# Side-chain replacements in a minibinder against FliT

The starting design was a 77-residue, three-helix minibinder directed at the flagellar protein FliT from Gammaproteobacteria.

Target sequence: MNYKHQQLKGVIDYSQTMLQEAESGNWENVFNIEEKRSELIKKIYSNPSTTDERANNNEQILEILVLNRQIEAMTSKARDKARDQTESINKGRQVIDAYAQNMG

Starting design: MDKEEKELLLLLKIDSGMNSGPLFTLKVSLSKNKEEALERIDKFLEFVEDFDADEEEVKKILKKRAKIIKEVVEKLN

Here is the predicted structure of the unmutated complex.
Amino acid sequence: MNYKHQQLKGVIDYSQTMLQEAESGNWENVFNIEEKRSELIKKIYSNPSTTDERANNNEQILEILVLNRQIEAMTSKARDKARDQTESINKGRQVIDAYAQNMG
Amino acid sequence: MDKEEKELLLLLKIDSGMNSGPLFTLKVSLSKNKEEALERIDKFLEFVEDFDADEEEVKKILKKRAKIIKEVVEKLN
């Protein structure tokens, strides 16, 4: 039984939904889904698989990593926009600037 | 679990914890007020405390980044 494959499918579904919501600018939905996705990933990491379908699992993991890059690209654009909009997100600009200065 | 799968899962856990990167920063910056921003930071710190002992280096990095952001938010008017 490949329980991890089903869990990874769930992570892919969450990731695809996050990307769709980010494309629509629905960032609060992205945040809510991200929380659920993170809990599922934590469970997957804690429960090693012993199935013969490991190549398929690795393919699923790689797909999620690709989706993460796409979501990250959209997030970076939104972050830069929030940084430039002083009236509506003054604290956001200070947070983004501080984080950028401390990332190296 | 073979070595390659374990490495990929660790990368996934670190990477999907996008809470330490642009998504966390955006989430905090889009909070409606200071109280919500601080709540989101504290919830992230709580999530990080749930990392295992063998993930200590990642845990330290995530906590340090979140604490830097927390100091900035605490100084906002």

All structures and binding effects described here, however plausible, were predicted and not measured.

The binder's first helix made most of the contacts. Its L8, L9 and L12 gathered around FliT I61, its D15 paired with FliT R69, and its L23, L26 and L30 lay against FliT W27. Helix 2 added salt bridges, and helix 3 rested on FliT V95 and Y99.

Each trial was compared with the working design, the best obtained up to that point. Residues below belong to the binder unless assigned to FliT.

## Trial 1: I41→V + R65→Q

I41, in helix 2, had no lasting contact with the target, while R65, in helix 3, lay against FliT Y99. The pair was expected to help greatly and was carried forward. V41 stayed off the interface, and Q65 touched FliT Y99 and M103. A neutral amide may have suited that nonpolar patch better than a charge, but neither replacement was tested alone.

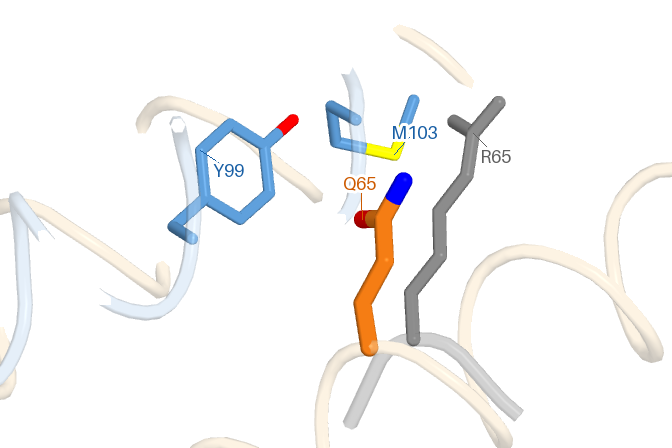
R65→Q beside FliT Y99 and M103, with the old side chain gray, the new one orange and target residues blue. Only one of the repeated predictions is pictured each time, with dashes for its possible hydrogen bonds; the text follows the consensus of the predictions, so the two can differ.

## Trial 2: M1→Q

The N-terminal M1 brushed FliT K4, P48 and R54. Replacing it was expected to hurt badly. Q1 held no contact and the binder adopted another pose, a larger effect than such light contacts explained.

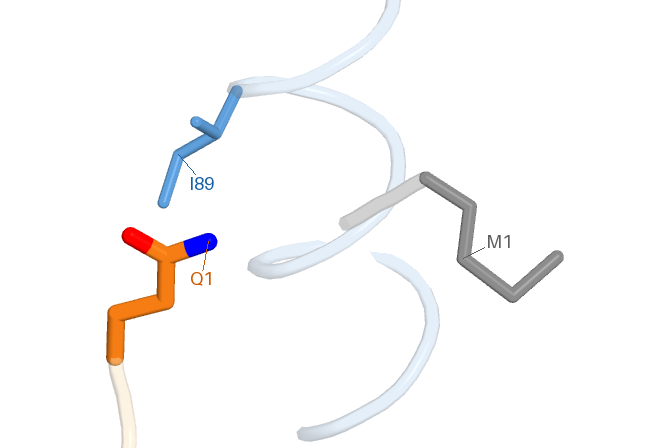
M1→Q near FliT I89, with the old binder overlaid on the new pose.

## Trial 3: K13→L

K13, in helix 1, rested on FliT Y45. Leucine here was expected to hurt considerably. L13 touched FliT I41 as well as Y45, but the hydrogen bond from D54 to FliT Y45 disappeared. Lysine's flexible chain and polar tip may have suited this site better.

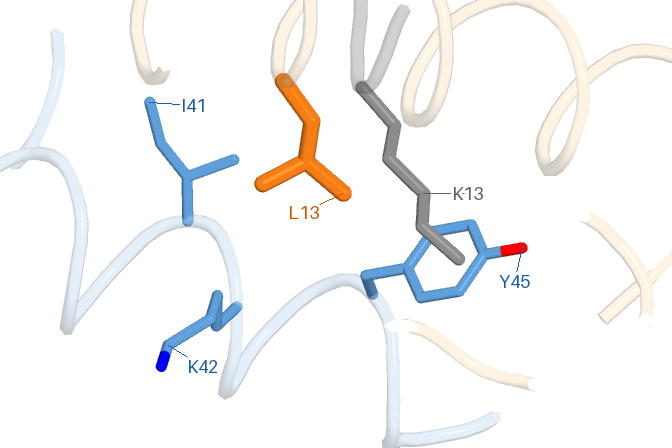
K13→L with FliT I41, K42 and Y45.

## Trial 4: L8→Q + G21→L + D50→K

In helix 1, L8 lay against FliT N58 and I61, and G21 grazed FliT Y99. D50, in helix 2, lightly met FliT K42. Together the replacements were expected to make little difference and were not kept. Q8 touched its partners only lightly, L21 made no lasting contact, and K50 still grazed FliT K42. New contacts elsewhere may have offset the losses.

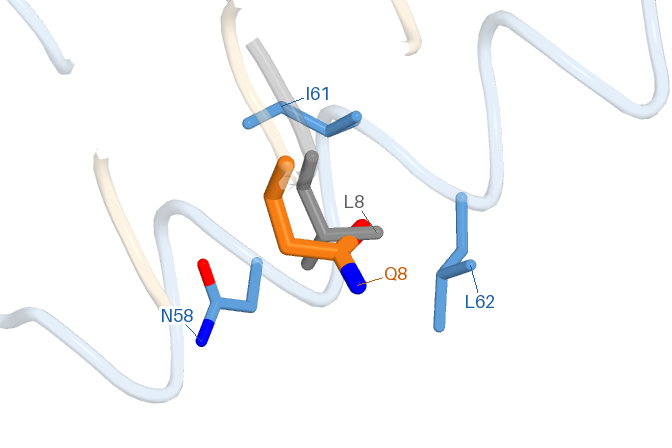
L8→Q with FliT N58, I61 and L62.

## Trial 5: N19→H + Q65→F

N19, midway along helix 1, lightly touched FliT R37, N68, I71 and E72, while Q65 met FliT Y99 and M103. This combination was expected to hurt severely. The pose shifted, with H19 against FliT I71 and E72 and F65 against FliT I96. Either ring might have been too bulky for the earlier arrangement.

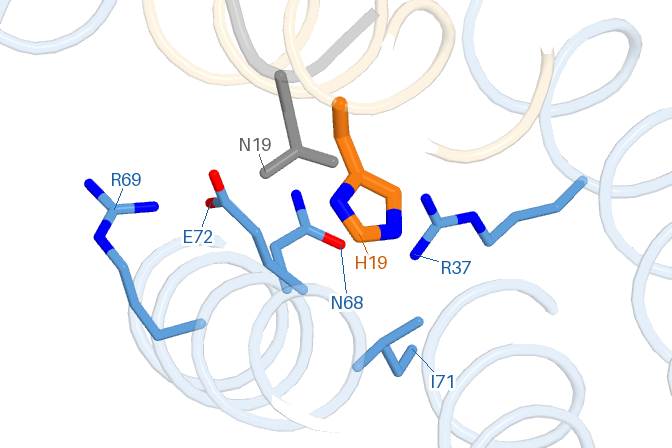
N19→H among FliT R37, N68, R69, I71 and E72.

## Trial 6: L23→Y + K27→Y

In helix 1, L23 contacted FliT E34 and T75, while K27 lay on FliT F31 and formed a salt bridge with FliT E35. The two tyrosines were expected to hurt substantially. Y23 additionally reached FliT V30 and F31, and Y27 kept the F31 contact without the salt bridge. Crowding or the lost charge could have been responsible, although K43 now paired with FliT E35.

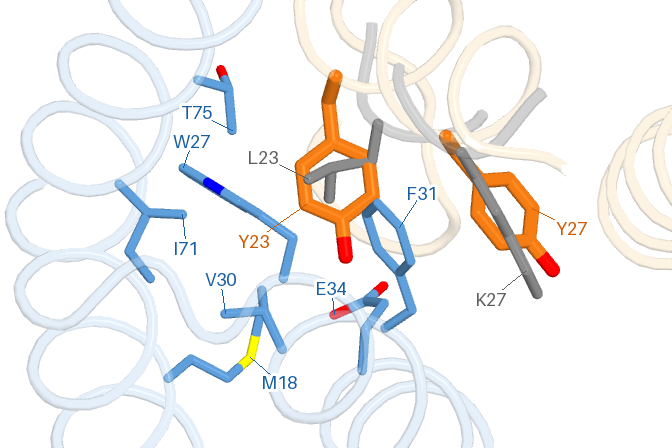
L23→Y + K27→Y with FliT M18, W27, V30, F31, E34, I71 and T75.

## Trial 7: L11→E + L26→I + I69→L

In helix 1, L11 touched FliT L65, and L26 sat among FliT W27, F31, T75 and A78. I69, in helix 3, met FliT V95 and Y99. The set was expected to hurt heavily, and the variant could not be placed reliably. A charge beside FliT L65 or altered branching at either other site might have spoiled the fit.

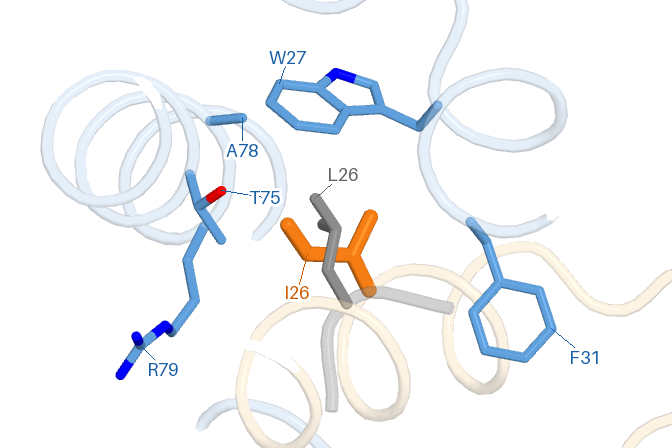
L26→I with FliT W27, F31, T75, A78 and R79.

## Trial 8: L23→V

L23, lying against FliT E34 and T75, was replaced alone. Valine was expected to hurt greatly. V23 touched FliT F31 and E34 but no longer T75. With trial 6, this suggested that leucine's size and shape mattered, valine being too short and tyrosine possibly too large.

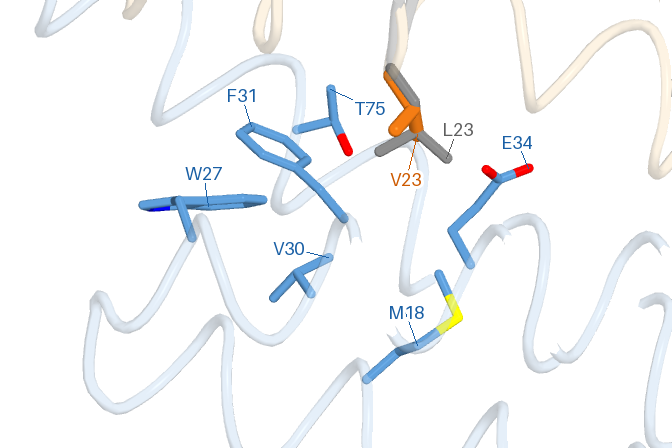
L23→V with FliT M18, W27, V30, F31, E34 and T75.

## Trial 9: L12→I + D50→P

L12, in helix 1, nestled against FliT I61 and I64, and D50 grazed FliT K42. These replacements were expected to hurt sharply, and no dependable binding arrangement emerged. Proline could have distorted helix 2, or the β-branched isoleucine could have fitted its hydrophobic site poorly.

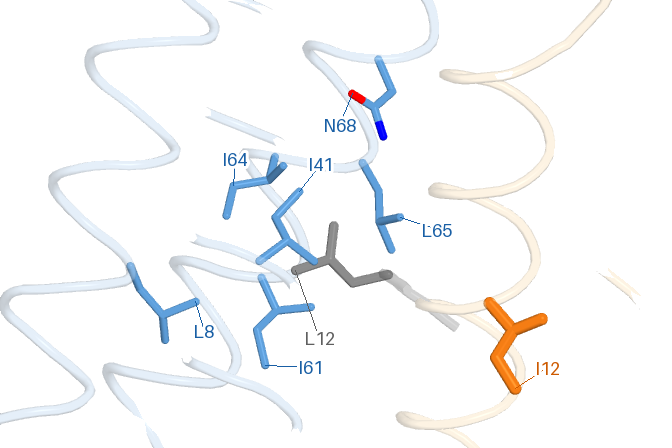
L12→I with FliT L8, I41, I61, I64, L65 and N68, the variant overlaid on the earlier pose.

## Trial 10: S29→Q

S29, late in helix 1, sat against FliT G92 and I96. Glutamine was expected to hurt. Q29 kept both partners, so lost contacts did not explain the result; a longer polar side chain may have been awkward so close to the target's helix.

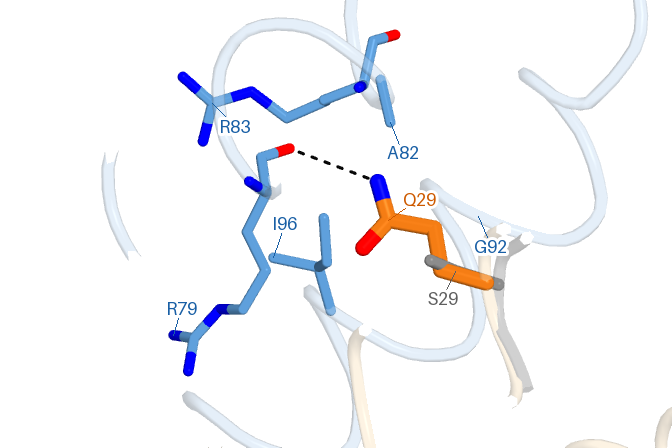
S29→Q with FliT R79, A82, R83, G92 and I96.

## Trial 11: D2→S + F47→Y

D2, in the N-terminal loop, formed a salt bridge with FliT R54, and F47, in helix 2, brushed FliT S38. The pair was expected to hurt. Y47 gained a hydrogen bond to FliT S38, but S2 lost touch with the target. The new bond perhaps failed to make up for the salt bridge.

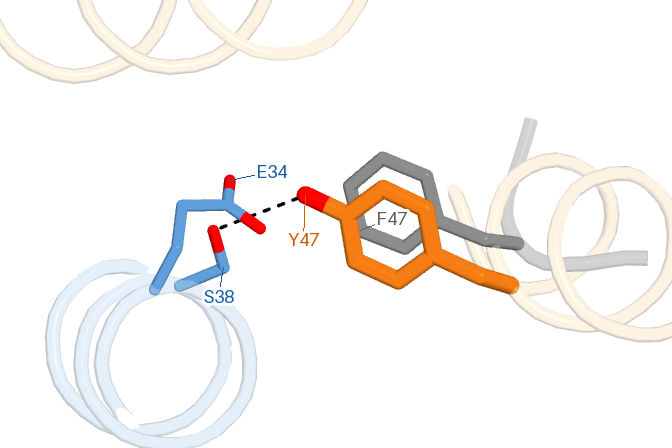
F47→Y beside FliT E34 and S38.

## Trial 12: M1→K + L10→W + N19→E

M1 grazed FliT K4, P48 and R54, L10 in helix 1 leaned on FliT Y45, and N19 lightly met FliT R37, N68, I71 and E72. Replacing all three was expected to hurt markedly. K1 only skimmed FliT R54, W10 stayed on FliT Y45, and E19 settled against FliT N68. Repulsion was a possible cause, since K1 lay near a FliT arginine and E19 near FliT E72.

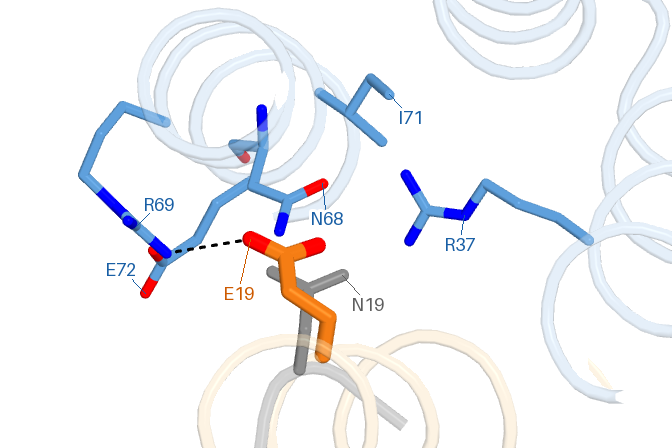
N19→E among FliT R37, N68, R69, I71 and E72.

## Trial 13: G17→R

G17, in helix 1, had no persistent target contact. Arginine was expected to help and entered the working design. R17 hydrogen-bonded to FliT S38, though it also approached the like charge of FliT K42. The gain may have come from that bond or from a steadier helix, since arginine favors helices more than glycine does.

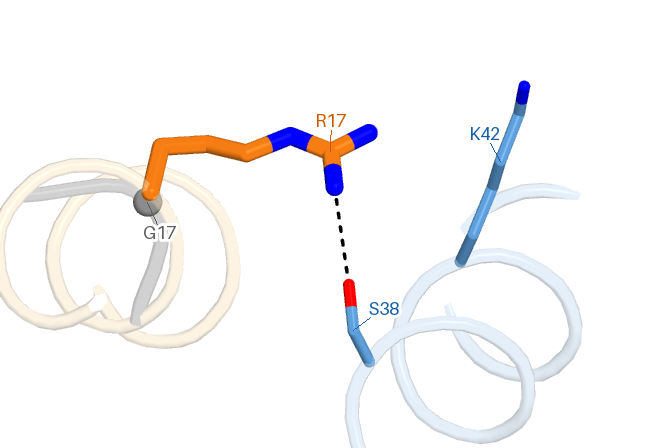
G17→R with FliT S38 and K42.

## Trial 14: E5→S + I68→H

E5, early in helix 1, hydrogen-bonded to FliT N57, and I68, in helix 3, touched FliT N102. The pair was expected neither to help nor to hurt, and was set aside. S5 bonded to FliT N58 instead, while H68 met FliT A98 and bonded to N102. These polar gains may have balanced nonpolar contacts lost at L12 and I69.

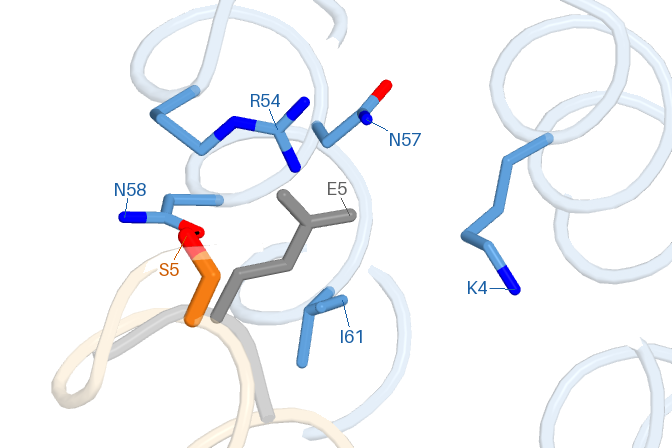
E5→S with FliT K4, R54, N57, N58 and I61.

## Trial 15: I61→K

The binder's I61, in helix 3, lay away from the target. Lysine was expected to leave binding essentially unchanged and was not retained. K61 also stayed clear of FliT, which probably explained the tolerance.

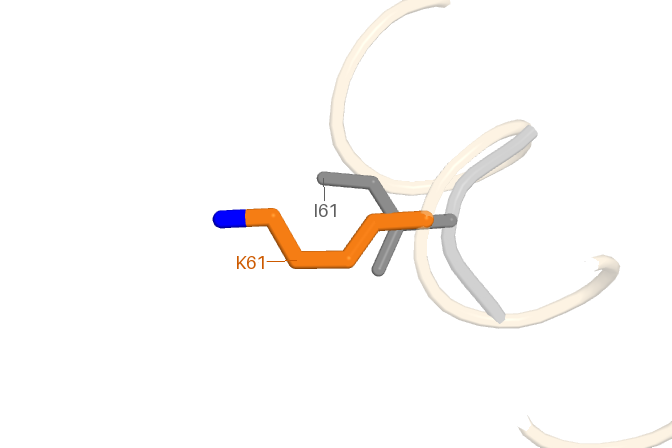
I61→K, with no target residue near enough to draw.

## Trial 16: E4→Q + S29→D

E4, early in helix 1, grazed FliT N58, and S29 lay against FliT G92, V95 and I96. The two were expected to hurt badly. The binder took a different pose, in which Q4 brushed FliT Q85 and T86 and D29 hydrogen-bonded to FliT Y45 and S49. As with glutamine in trial 10, serine's snug, largely nonpolar site may have resisted a larger polar group, though E4→Q could have contributed.

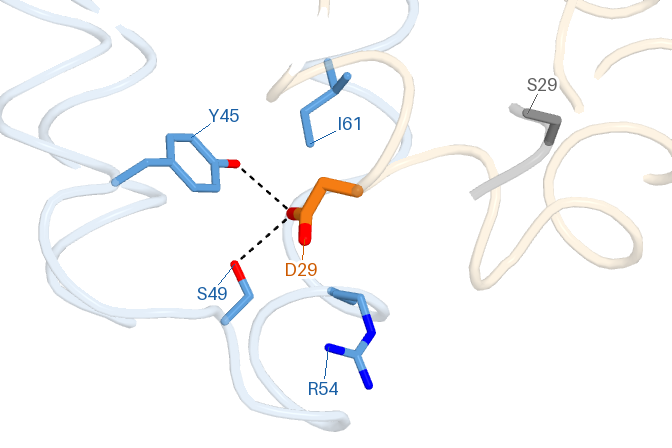
S29→D with FliT Y45, S49, R54 and I61, the old binder overlaid on the new pose.

## Trial 17: P22→A + E71→K + V72→S

P22, within helix 1, touched FliT Y99. In helix 3, E71 had no lasting target contact and V72 lay against FliT Q94 and V95. The set was expected to help and was carried forward. A22 and S72 made only light contacts, and K71 had no lasting one. S16 and N19 gained hydrogen bonds to FliT N68, and N19 to FliT R37, while R17 lost its bond to FliT S38. Removing proline may have let helix 1 settle better, although that replacement was not isolated.

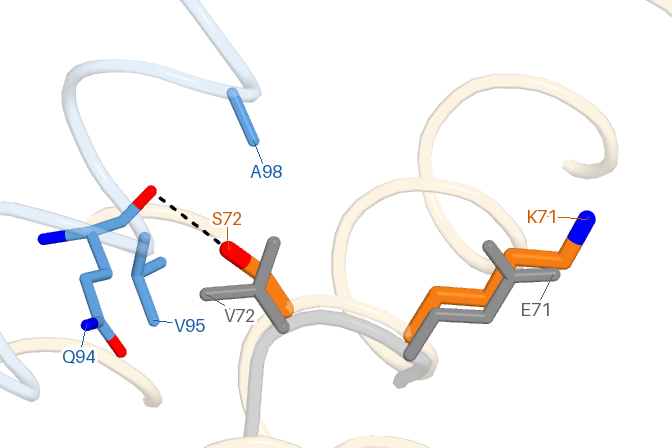
V72→S and E71→K with FliT Q94, V95 and A98.

## The final design

The best design carried G17→R + P22→A + I41→V + R65→Q + E71→K + V72→S. Its interface was modelled with confidence, and it was expected to bind far better than the starting design.

Final design: MDKEEKELLLLLKIDSRMNSGALFTLKVSLSKNKEEALERVDKFLEFVEDFDADEEEVKKILKKQAKIIKKSVEKLN

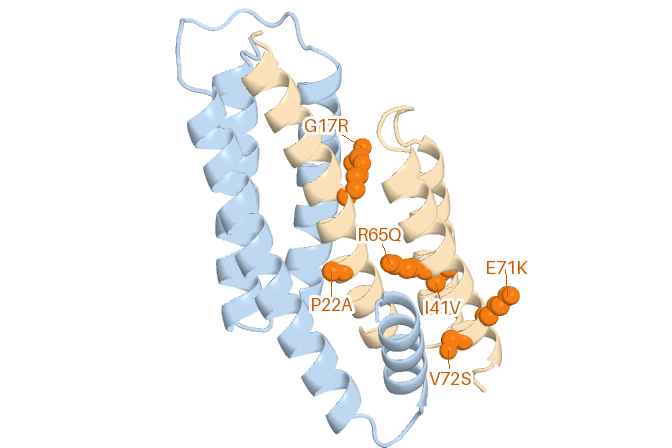
The final complex, with FliT pale blue, the binder pale orange and the side chains that differ from the start as orange spheres.

## What FliT favored in a binder

The predictions favored a long first helix with leucines at two hydrophobic patches: L11 and L12 against FliT I61, I64 and L65, and L23, L26 and L30 around FliT W27, F31 and T75. The evidence was most direct at position 23, where valine alone was expected to hurt greatly. Lysine was preferred to leucine at position 13, beside FliT Y45, and a small serine suited position 29.

Between the patches, the models favored polar side chains: D15, S16, N19 and S20 bonded to FliT E34, R37, S38, N68 and R69. Lysines at 27 and 43 complemented FliT E35, and aspartates at 50 and 52 complemented FliT K42. Helix 3 supplied nonpolar contact with FliT V95 and A98 through I69 and I68.

Arginine at 17 was expected to help on its own, whereas alanine at 22 and glutamine at 65 were supported only in combinations. The predictions argued against resizing L23, enlarging S29 or replacing M1, and less directly against rings or charges at 19. Additional contacts alone were a poor guide, since several variants gained them and were still expected to bind worse.